The starting design was a 91-residue minibinder that laid its beta sheet against a helix of the target, a dodecin domain-containing protein from Bacillota, and paired one of its strands with a target strand. All the structures and binding effects described here were inferred by computation, and none was observed in an experiment.

Target sequence: MAVVKVLNVVGDSTVSWEDAIHKAVEEAAKTIDNISGIEVVNQTANVKNGKIVEYKANIQIAYRADQGLD

Starting binder sequence: DDDSEDRFVDLDSLVRRGSIITLELTIRHRDGSRVVVTLTFDRNKRNVFEERARDNSGRRLPYRFVAYSRNGAIYVFIYVNGRLRWVIYIR

A model of the two together, with the target as the first chain:
Amino acid sequence: MAVVKVLNVVGDSTVSWEDAIHKAVEEAAKTIDNISGIEVVNQTANVKNGKIVEYKANIQIAYRADQGLD
Amino acid sequence: DDDSEDRFVDLDSLVRRGSIITLELTIRHRDGSRVVVTLTFDRNKRNVFEERARDNSGRRLPYRFVAYSRNGAIYVFIYVNGRLRWVIYIR
């Protein structure tokens, strides 16, 4: 029986929303072996002096406790 | 337009031959409808695919997939109508 669990994370990056997501997933993967997918809840940015200085991605990381691939 | 909250993406299979990955995804809607997508790509390159699907109301949902490897993991970014909605993570 597979149970889907969800971790809510906000990733950040000075480069892009994609990089913010990559970094958040990589950090979660240090402790979660069976990440199955990510849902992007929203994408926001901090602005200073008319420039985006930080990209933030609010994501839900889904993982399955007992389902393996290969 | 946000059916994405009512959908789930499952990775059904993955086959690897060197750098070439073939995977099958199922995008499930909570109403029971499903779209099955097969992607074959080189994990060492940025690969882009388009897929069209319909929801239960018959509305087309253009999917775009971007797949590649980063730090030993495979990412499949899934865009719906130009908006990033899901990322599949494969180690």

Along the paired strands, binder Arg85 and Val87 made backbone hydrogen bonds with target Val40 and Ile38. Binder Tyr68, Tyr75 and Phe77 gathered around His22 on the target helix, while binder Arg70 formed salt bridges with target Asp19 and Glu26. Farther along, binder Tyr89 rested on target Val25, Ala29 and Ile35. Each candidate below carried one mutation in the binder and was compared with the best design so far.

The first candidate changed Tyr68 to Leu, and the predicted consequence was greatly weakened binding. The tyrosine, on strand 5, had both leaned against target His22 and hydrogen-bonded to it. With leucine, the binder could not be placed reliably on the target. Leucine has neither a flat ring nor a hydroxyl, so the loss of either may have mattered. Tyr68 stayed.

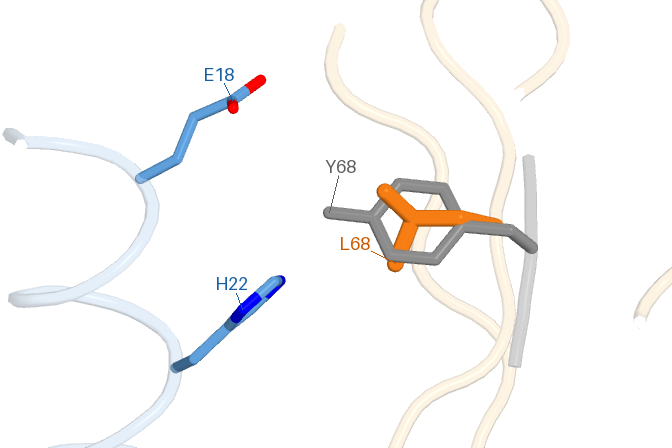
Tyr68 to Leu beside target Glu18 and His22, with the old side chain in gray, the new one in orange and target residues in blue. Here and below, any dashes link polar atoms that lie close in one sampled model; the text counts only contacts that most of the models share.

After Asp6 to Ile, computed affinity for the target was much improved. The aspartate sat in a loop with no lasting target contact, and the isoleucine only grazed target Glu39. Elsewhere, binder Arg30 gained a salt bridge with Glu39, and binder Leu84 and Trp86 picked up contacts with target Gln43 and Gly37, respectively. Removing a negative charge near Glu39 may have let this side of the binder settle more comfortably. This candidate became the best design so far.

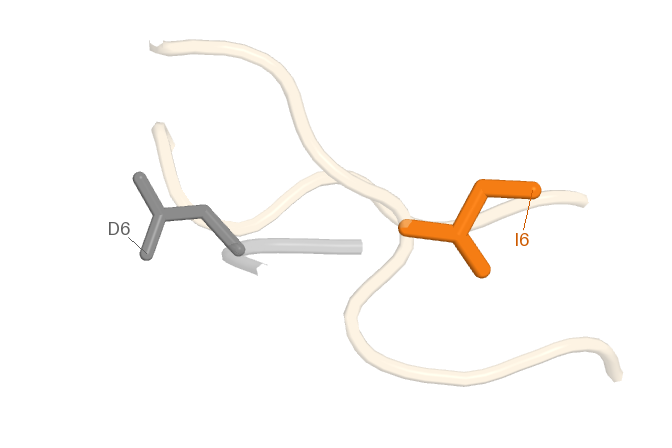
Asp6 to Ile, with the old binder laid onto the new pose and no target residue close enough to draw.

On the next prediction, Tyr75 to Asn would make binding far weaker. From strand 6, the tyrosine had covered target His22 and Val25 and hydrogen-bonded to Glu26 on the same helix. The asparagine version had no dependable bound arrangement. A short, polar side chain probably could not span that stretch of helix, and the mutation was dropped.

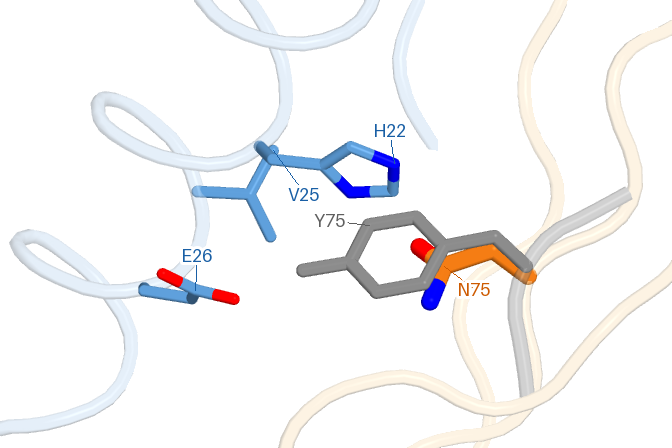
Tyr75 to Asn, shown with target His22, Val25 and Glu26.

Within a binder loop, changing Arg46 to Leu decreased the modelled affinity. The arginine had formed a salt bridge with target Glu18, whereas the uncharged leucine found no steady partner. Binder Tyr79 replaced Tyr68 in hydrogen-bonding to Glu18, and the contacts of binder Phe77 with target Ile21 and binder Leu84 with target Gln43 disappeared. The charge pair seemed to help seat the binder, and Arg46 was kept.

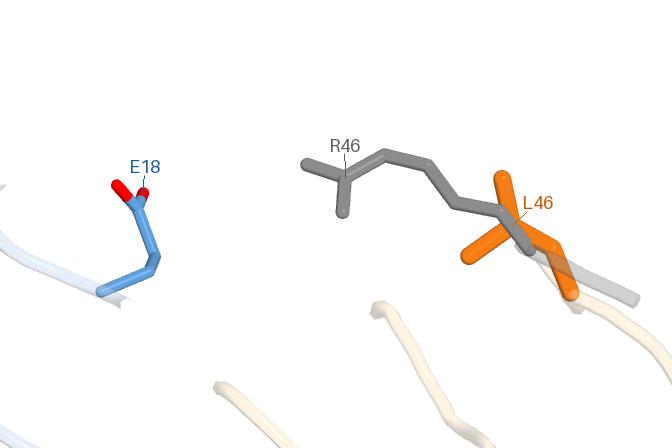
Arg46 to Leu, shown with target Glu18.

The expected consequence of Phe77 to Tyr was sharply weakened binding. The phenylalanine, on strand 6, had nestled against target Glu18, Ile21 and His22, but tyrosine kept only the Glu18 contact. The two side chains differ by just a hydroxyl, which suggested that this spot had little room for a longer ring with a polar tip. Phe77 remained.

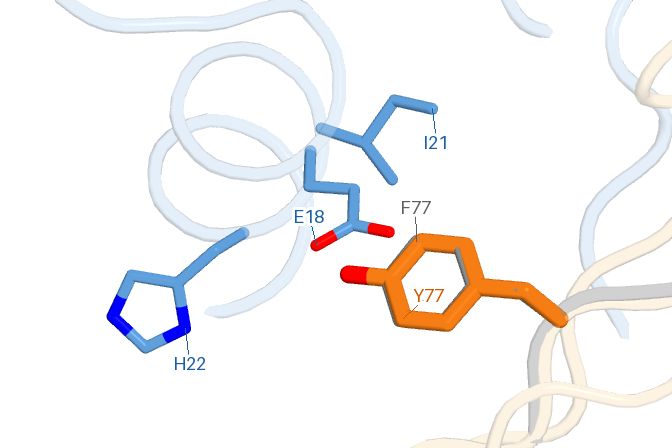
Phe77 to Tyr, shown with target Glu18, Ile21 and His22.

Predicted affinity after Leu84 to Val was reduced. On strand 7, the leucine had lain against target Val40 and Gln43. Valine touched target Val40 and Ile21 and made a backbone hydrogen bond to Gln43, while binder Val87 lost its own contact with Ile21 and binder Tyr79 gained a hydrogen bond to target Glu18. These trades did not clearly explain the result, though leucine's longer reach may have mattered. Leu84 was retained.

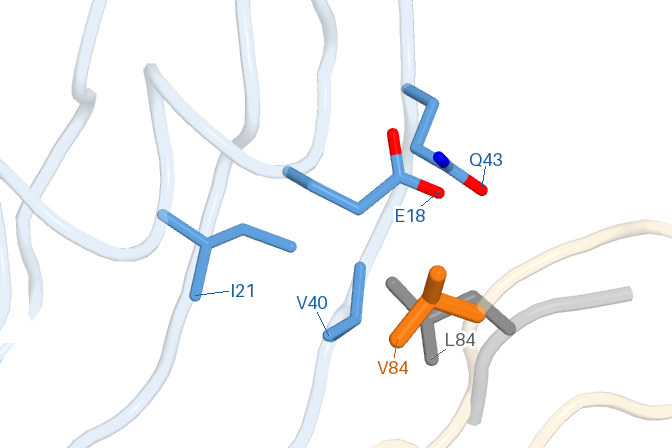
Leu84 to Val, shown with target Glu18, Ile21, Val40 and Gln43.

As modelled, Arg17 to Ser would make binding about the same. Neither side chain at this strand 1 position kept in contact with the target, so the arginine's length and charge apparently had little to offer the interface. The mutation was not carried forward.

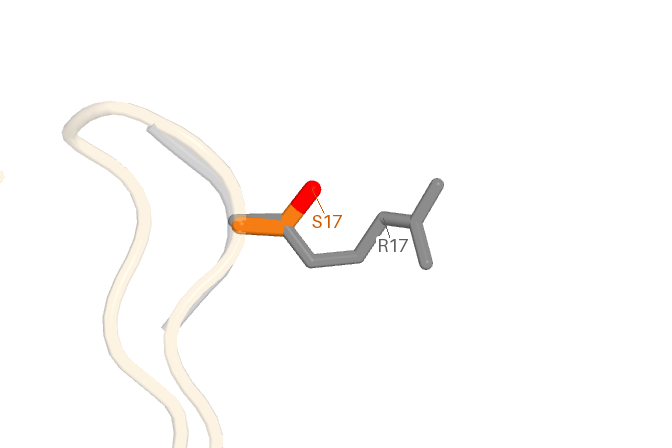
Arg17 to Ser, with no target residue close enough to draw.

In strand 7, changing Arg85 to Lys did not appreciably alter the computed affinity. Both residues made the same backbone hydrogen bond with target Val40. Strand pairing uses main-chain atoms, which probably explained why one long, positive side chain could stand in for another. The design kept Arg85.

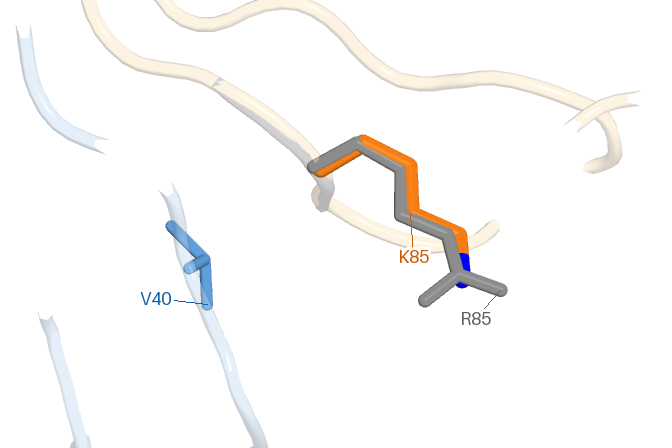
Arg85 to Lys, shown with target Val40.

Mutating Ser4 to Asp essentially preserved the predicted binding. This loop position near the binder's N-terminus had no persistent target contact before or after, so the added negative charge presumably went unfelt at the interface. Ser4 stayed in place.

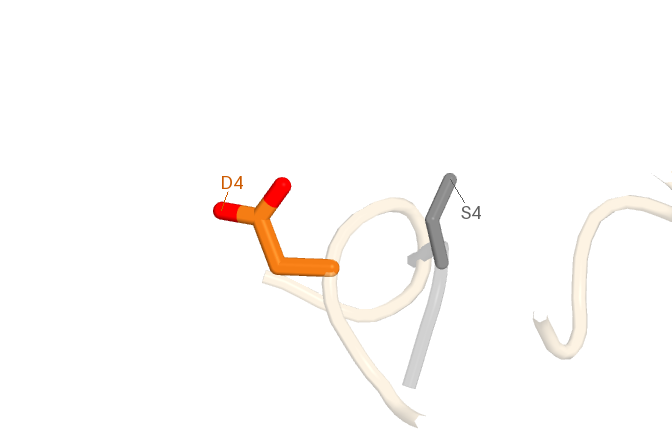
Ser4 to Asp, with no target residue near enough to appear.

After Tyr75 to Trp, the expected affinity improved. Tryptophan kept the contacts with target His22 and Val25 and lay against Glu26, to which the tyrosine had hydrogen-bonded. Binder Arg91 also came to rest on target Ala29, although binder Arg70 lost its salt bridge with target Asp19. The broader ring system may have covered the helix well enough to outweigh the lost polar interactions. Trp75 joined Ile6 in the best design so far.

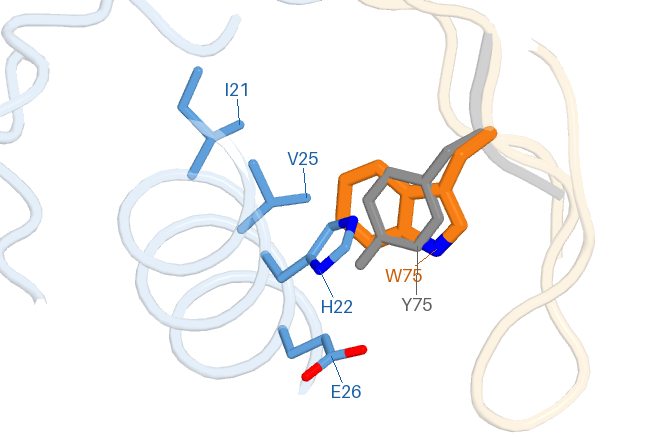
Tyr75 to Trp, shown with target Ile21, His22, Val25 and Glu26.

By prediction, Val87 to Phe would make binding much weaker. The valine had sat against target Ile38 and paired with its backbone. Phenylalanine kept both interactions and also reached target Ile21, Val25, Val40 and Ile59. However, binder Leu84 lost touch with target Gln43, and binder Arg91 lost both its contact with target Ala29 and its hydrogen bond to the backbone of target Ile32. The bulky ring may have acted as a wedge, touching more of the target itself while lifting the binder on either side. Val87 was kept.

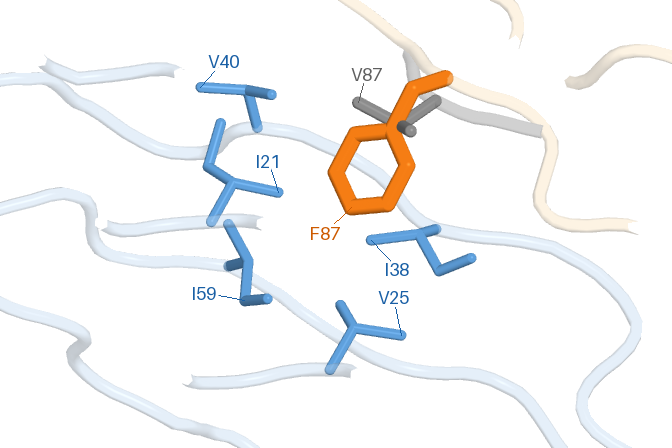
Val87 to Phe, shown with target Ile21, Val25, Ile38, Val40 and Ile59.

Within strand 4, changing Asp55 to Ile increased the binder's computed affinity. Neither residue made a steady contact with the target, so the contacts offered no explanation. Isoleucine generally suits a beta strand better than aspartate does, and a firmer binder sheet was one possibility. Ile55 was carried forward along with Ile6 and Trp75.

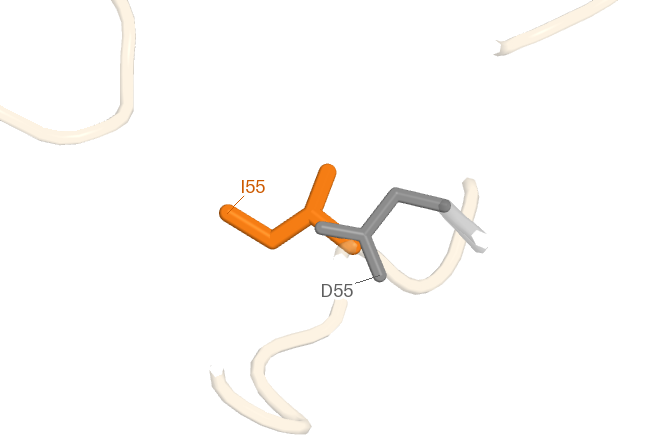
Asp55 to Ile, with no target residue close enough to draw.

The modelled consequence of Phe77 to Ser was weakened binding. Serine maintained none of the ring's contacts with target Glu18, Ile21 and His22, and binder Tyr68 stopped leaning on Glu18 as well. So small a side chain probably left a hollow against the helix. The mutation was set aside.

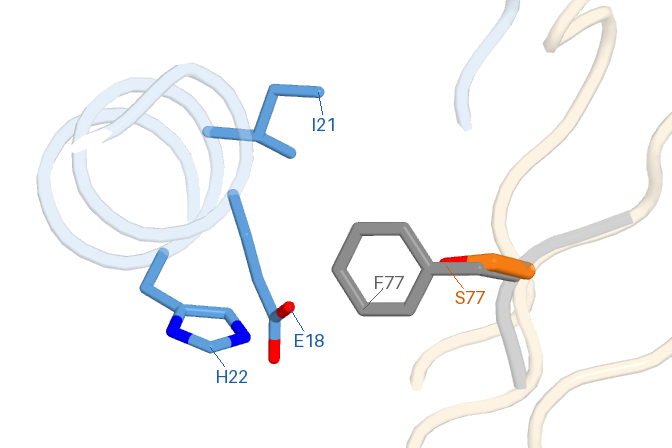
Phe77 to Ser, shown with target Glu18, Ile21 and His22.

Predicted affinity after Phe77 to Tyr, now in a design containing Trp75 and Ile55, was greatly reduced. Tyrosine touched target Glu18 and this time hydrogen-bonded to His22, but it no longer fitted snugly against that histidine or target Ile21. Binder Arg70 switched its salt bridge from target Glu26 to Asp19, and binder Asn71 lost its hydrogen bond to Glu26. Accommodating the hydroxyl seemed to cost even more than removing the ring had. Phe77 stayed.

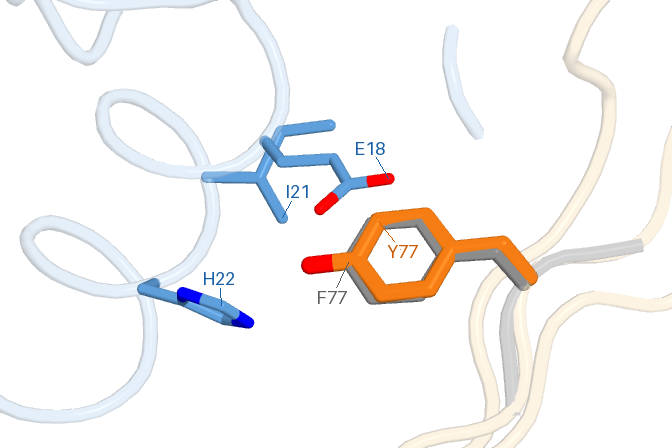
Phe77 to Tyr, drawn alongside target Glu18, Ile21 and His22.

As computed, Tyr89 to Thr would make binding weaker. The tyrosine had extended from strand 7 to cover target Val25 and Ala29, whereas threonine only brushed target Val25 and Ile38. Binder Arg70 regained its salt bridge with target Asp19, evidently without making up the difference. Threonine is at home in strands, but it was probably too short to cover this hydrophobic patch. Tyr89 was retained.

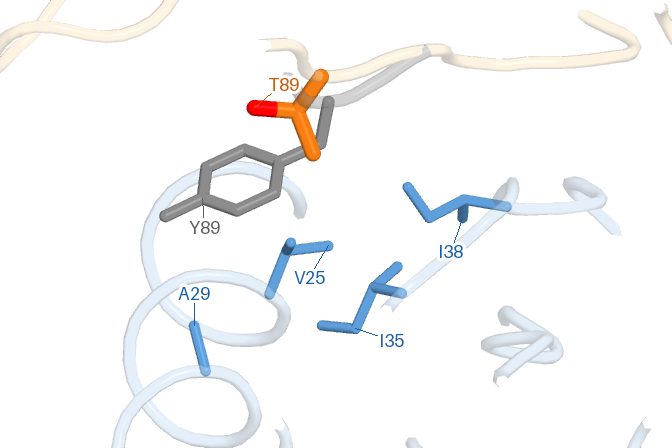
Tyr89 to Thr, shown with target Val25, Ala29, Ile35 and Ile38.

In strand 6, changing Trp75 to Asn steeply decreased the predicted affinity. Where tryptophan had spanned target His22, Val25 and Glu26, asparagine reached only His22. Binder Arg70 lost its hydrogen bond to that histidine while gaining a salt bridge with target Asp19 and close contact with Glu26. Asparagine had now fared poorly against both tyrosine and tryptophan, which pointed to a need for broad aromatic surface here. Trp75 remained.

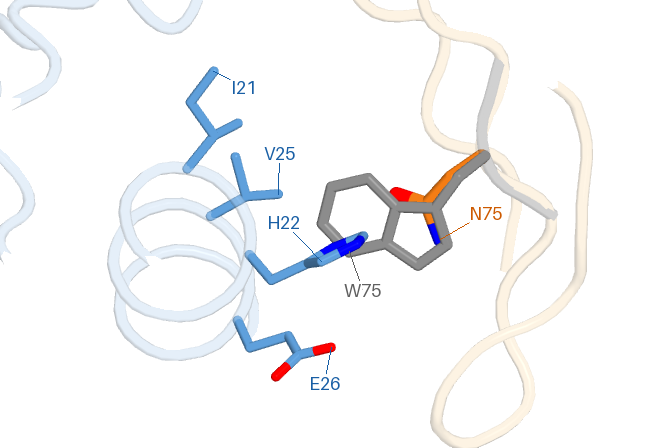
Trp75 to Asn, shown with target Ile21, His22, Val25 and Glu26.

Mutating Arg70 to Tyr roughly preserved the expected binding. The arginine, on strand 5, had lain against target His22, hydrogen-bonded to it and formed a salt bridge with target Glu26. Tyrosine kept only the packing against His22. Binder Asn71 lost its hydrogen bond to Glu26 and binder Phe77 its contact with His22, but binder Tyr89 now touched Glu26 and hydrogen-bonded to it, which may have balanced the losses. The design kept Arg70.

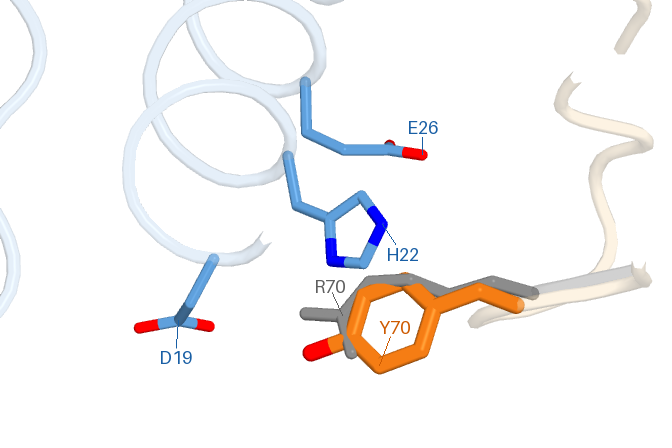
Arg70 to Tyr, shown with target Asp19, His22 and Glu26.

After Phe77 to His, modelled affinity was reduced. Histidine held on to target Glu18 but lost the contacts that phenylalanine had made with target Ile21 and His22. Its smaller, more polar ring was probably a poorer partner for the hydrophobic Ile21, so being aromatic did not appear to be enough. The mutation was not adopted.

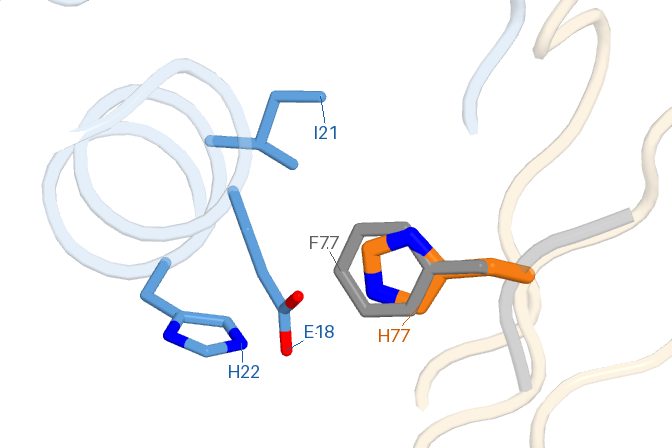
Phe77 to His, shown with target Glu18, Ile21 and His22.

The best design overall combined Asp6 to Ile, Asp55 to Ile and Tyr75 to Trp. It was predicted to bind far better than the starting design, and its interface was modelled with confidence.

Final binder sequence: DDDSEIRFVDLDSLVRRGSIITLELTIRHRDGSRVVVTLTFDRNKRNVFEERARINSGRRLPYRFVAYSRNGAIWVFIYVNGRLRWVIYIR

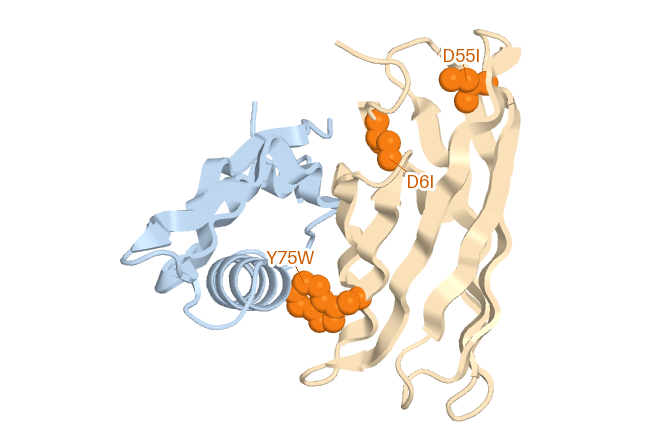
The whole final complex, with the target in pale blue, the binder in pale orange and the side chains that differ from the start as orange spheres.

Taken together, the predictions favored a binder that covered the target helix with well-fitted aromatic rings. Binder position 68 did better with tyrosine than leucine against target His22. Position 75 called for a broad ring across target His22, Val25 and Glu26, with tryptophan ahead of tyrosine. Position 77 preferred the nonpolar ring of phenylalanine, the only side chain tried there that reached target Ile21, and position 89 benefited from tyrosine's reach over target Val25 and Ala29.

Along the target strand, the favored design paired its backbone through positions 85 and 87, with leucine at 84, a compact valine at 87 and either arginine or lysine at 85. The predictions also favored binder Arg46 opposite target Glu18, while position 70 accepted arginine or tyrosine. Isoleucine was preferred over aspartate at binder positions 6 and 55, despite little or no direct contact. The choices to avoid, on these predictions, were short polar side chains in place of the helix-facing rings, a polar ring at 77, loss of the charge at 46, and a bulky ring at 87, even one that touched more of the target.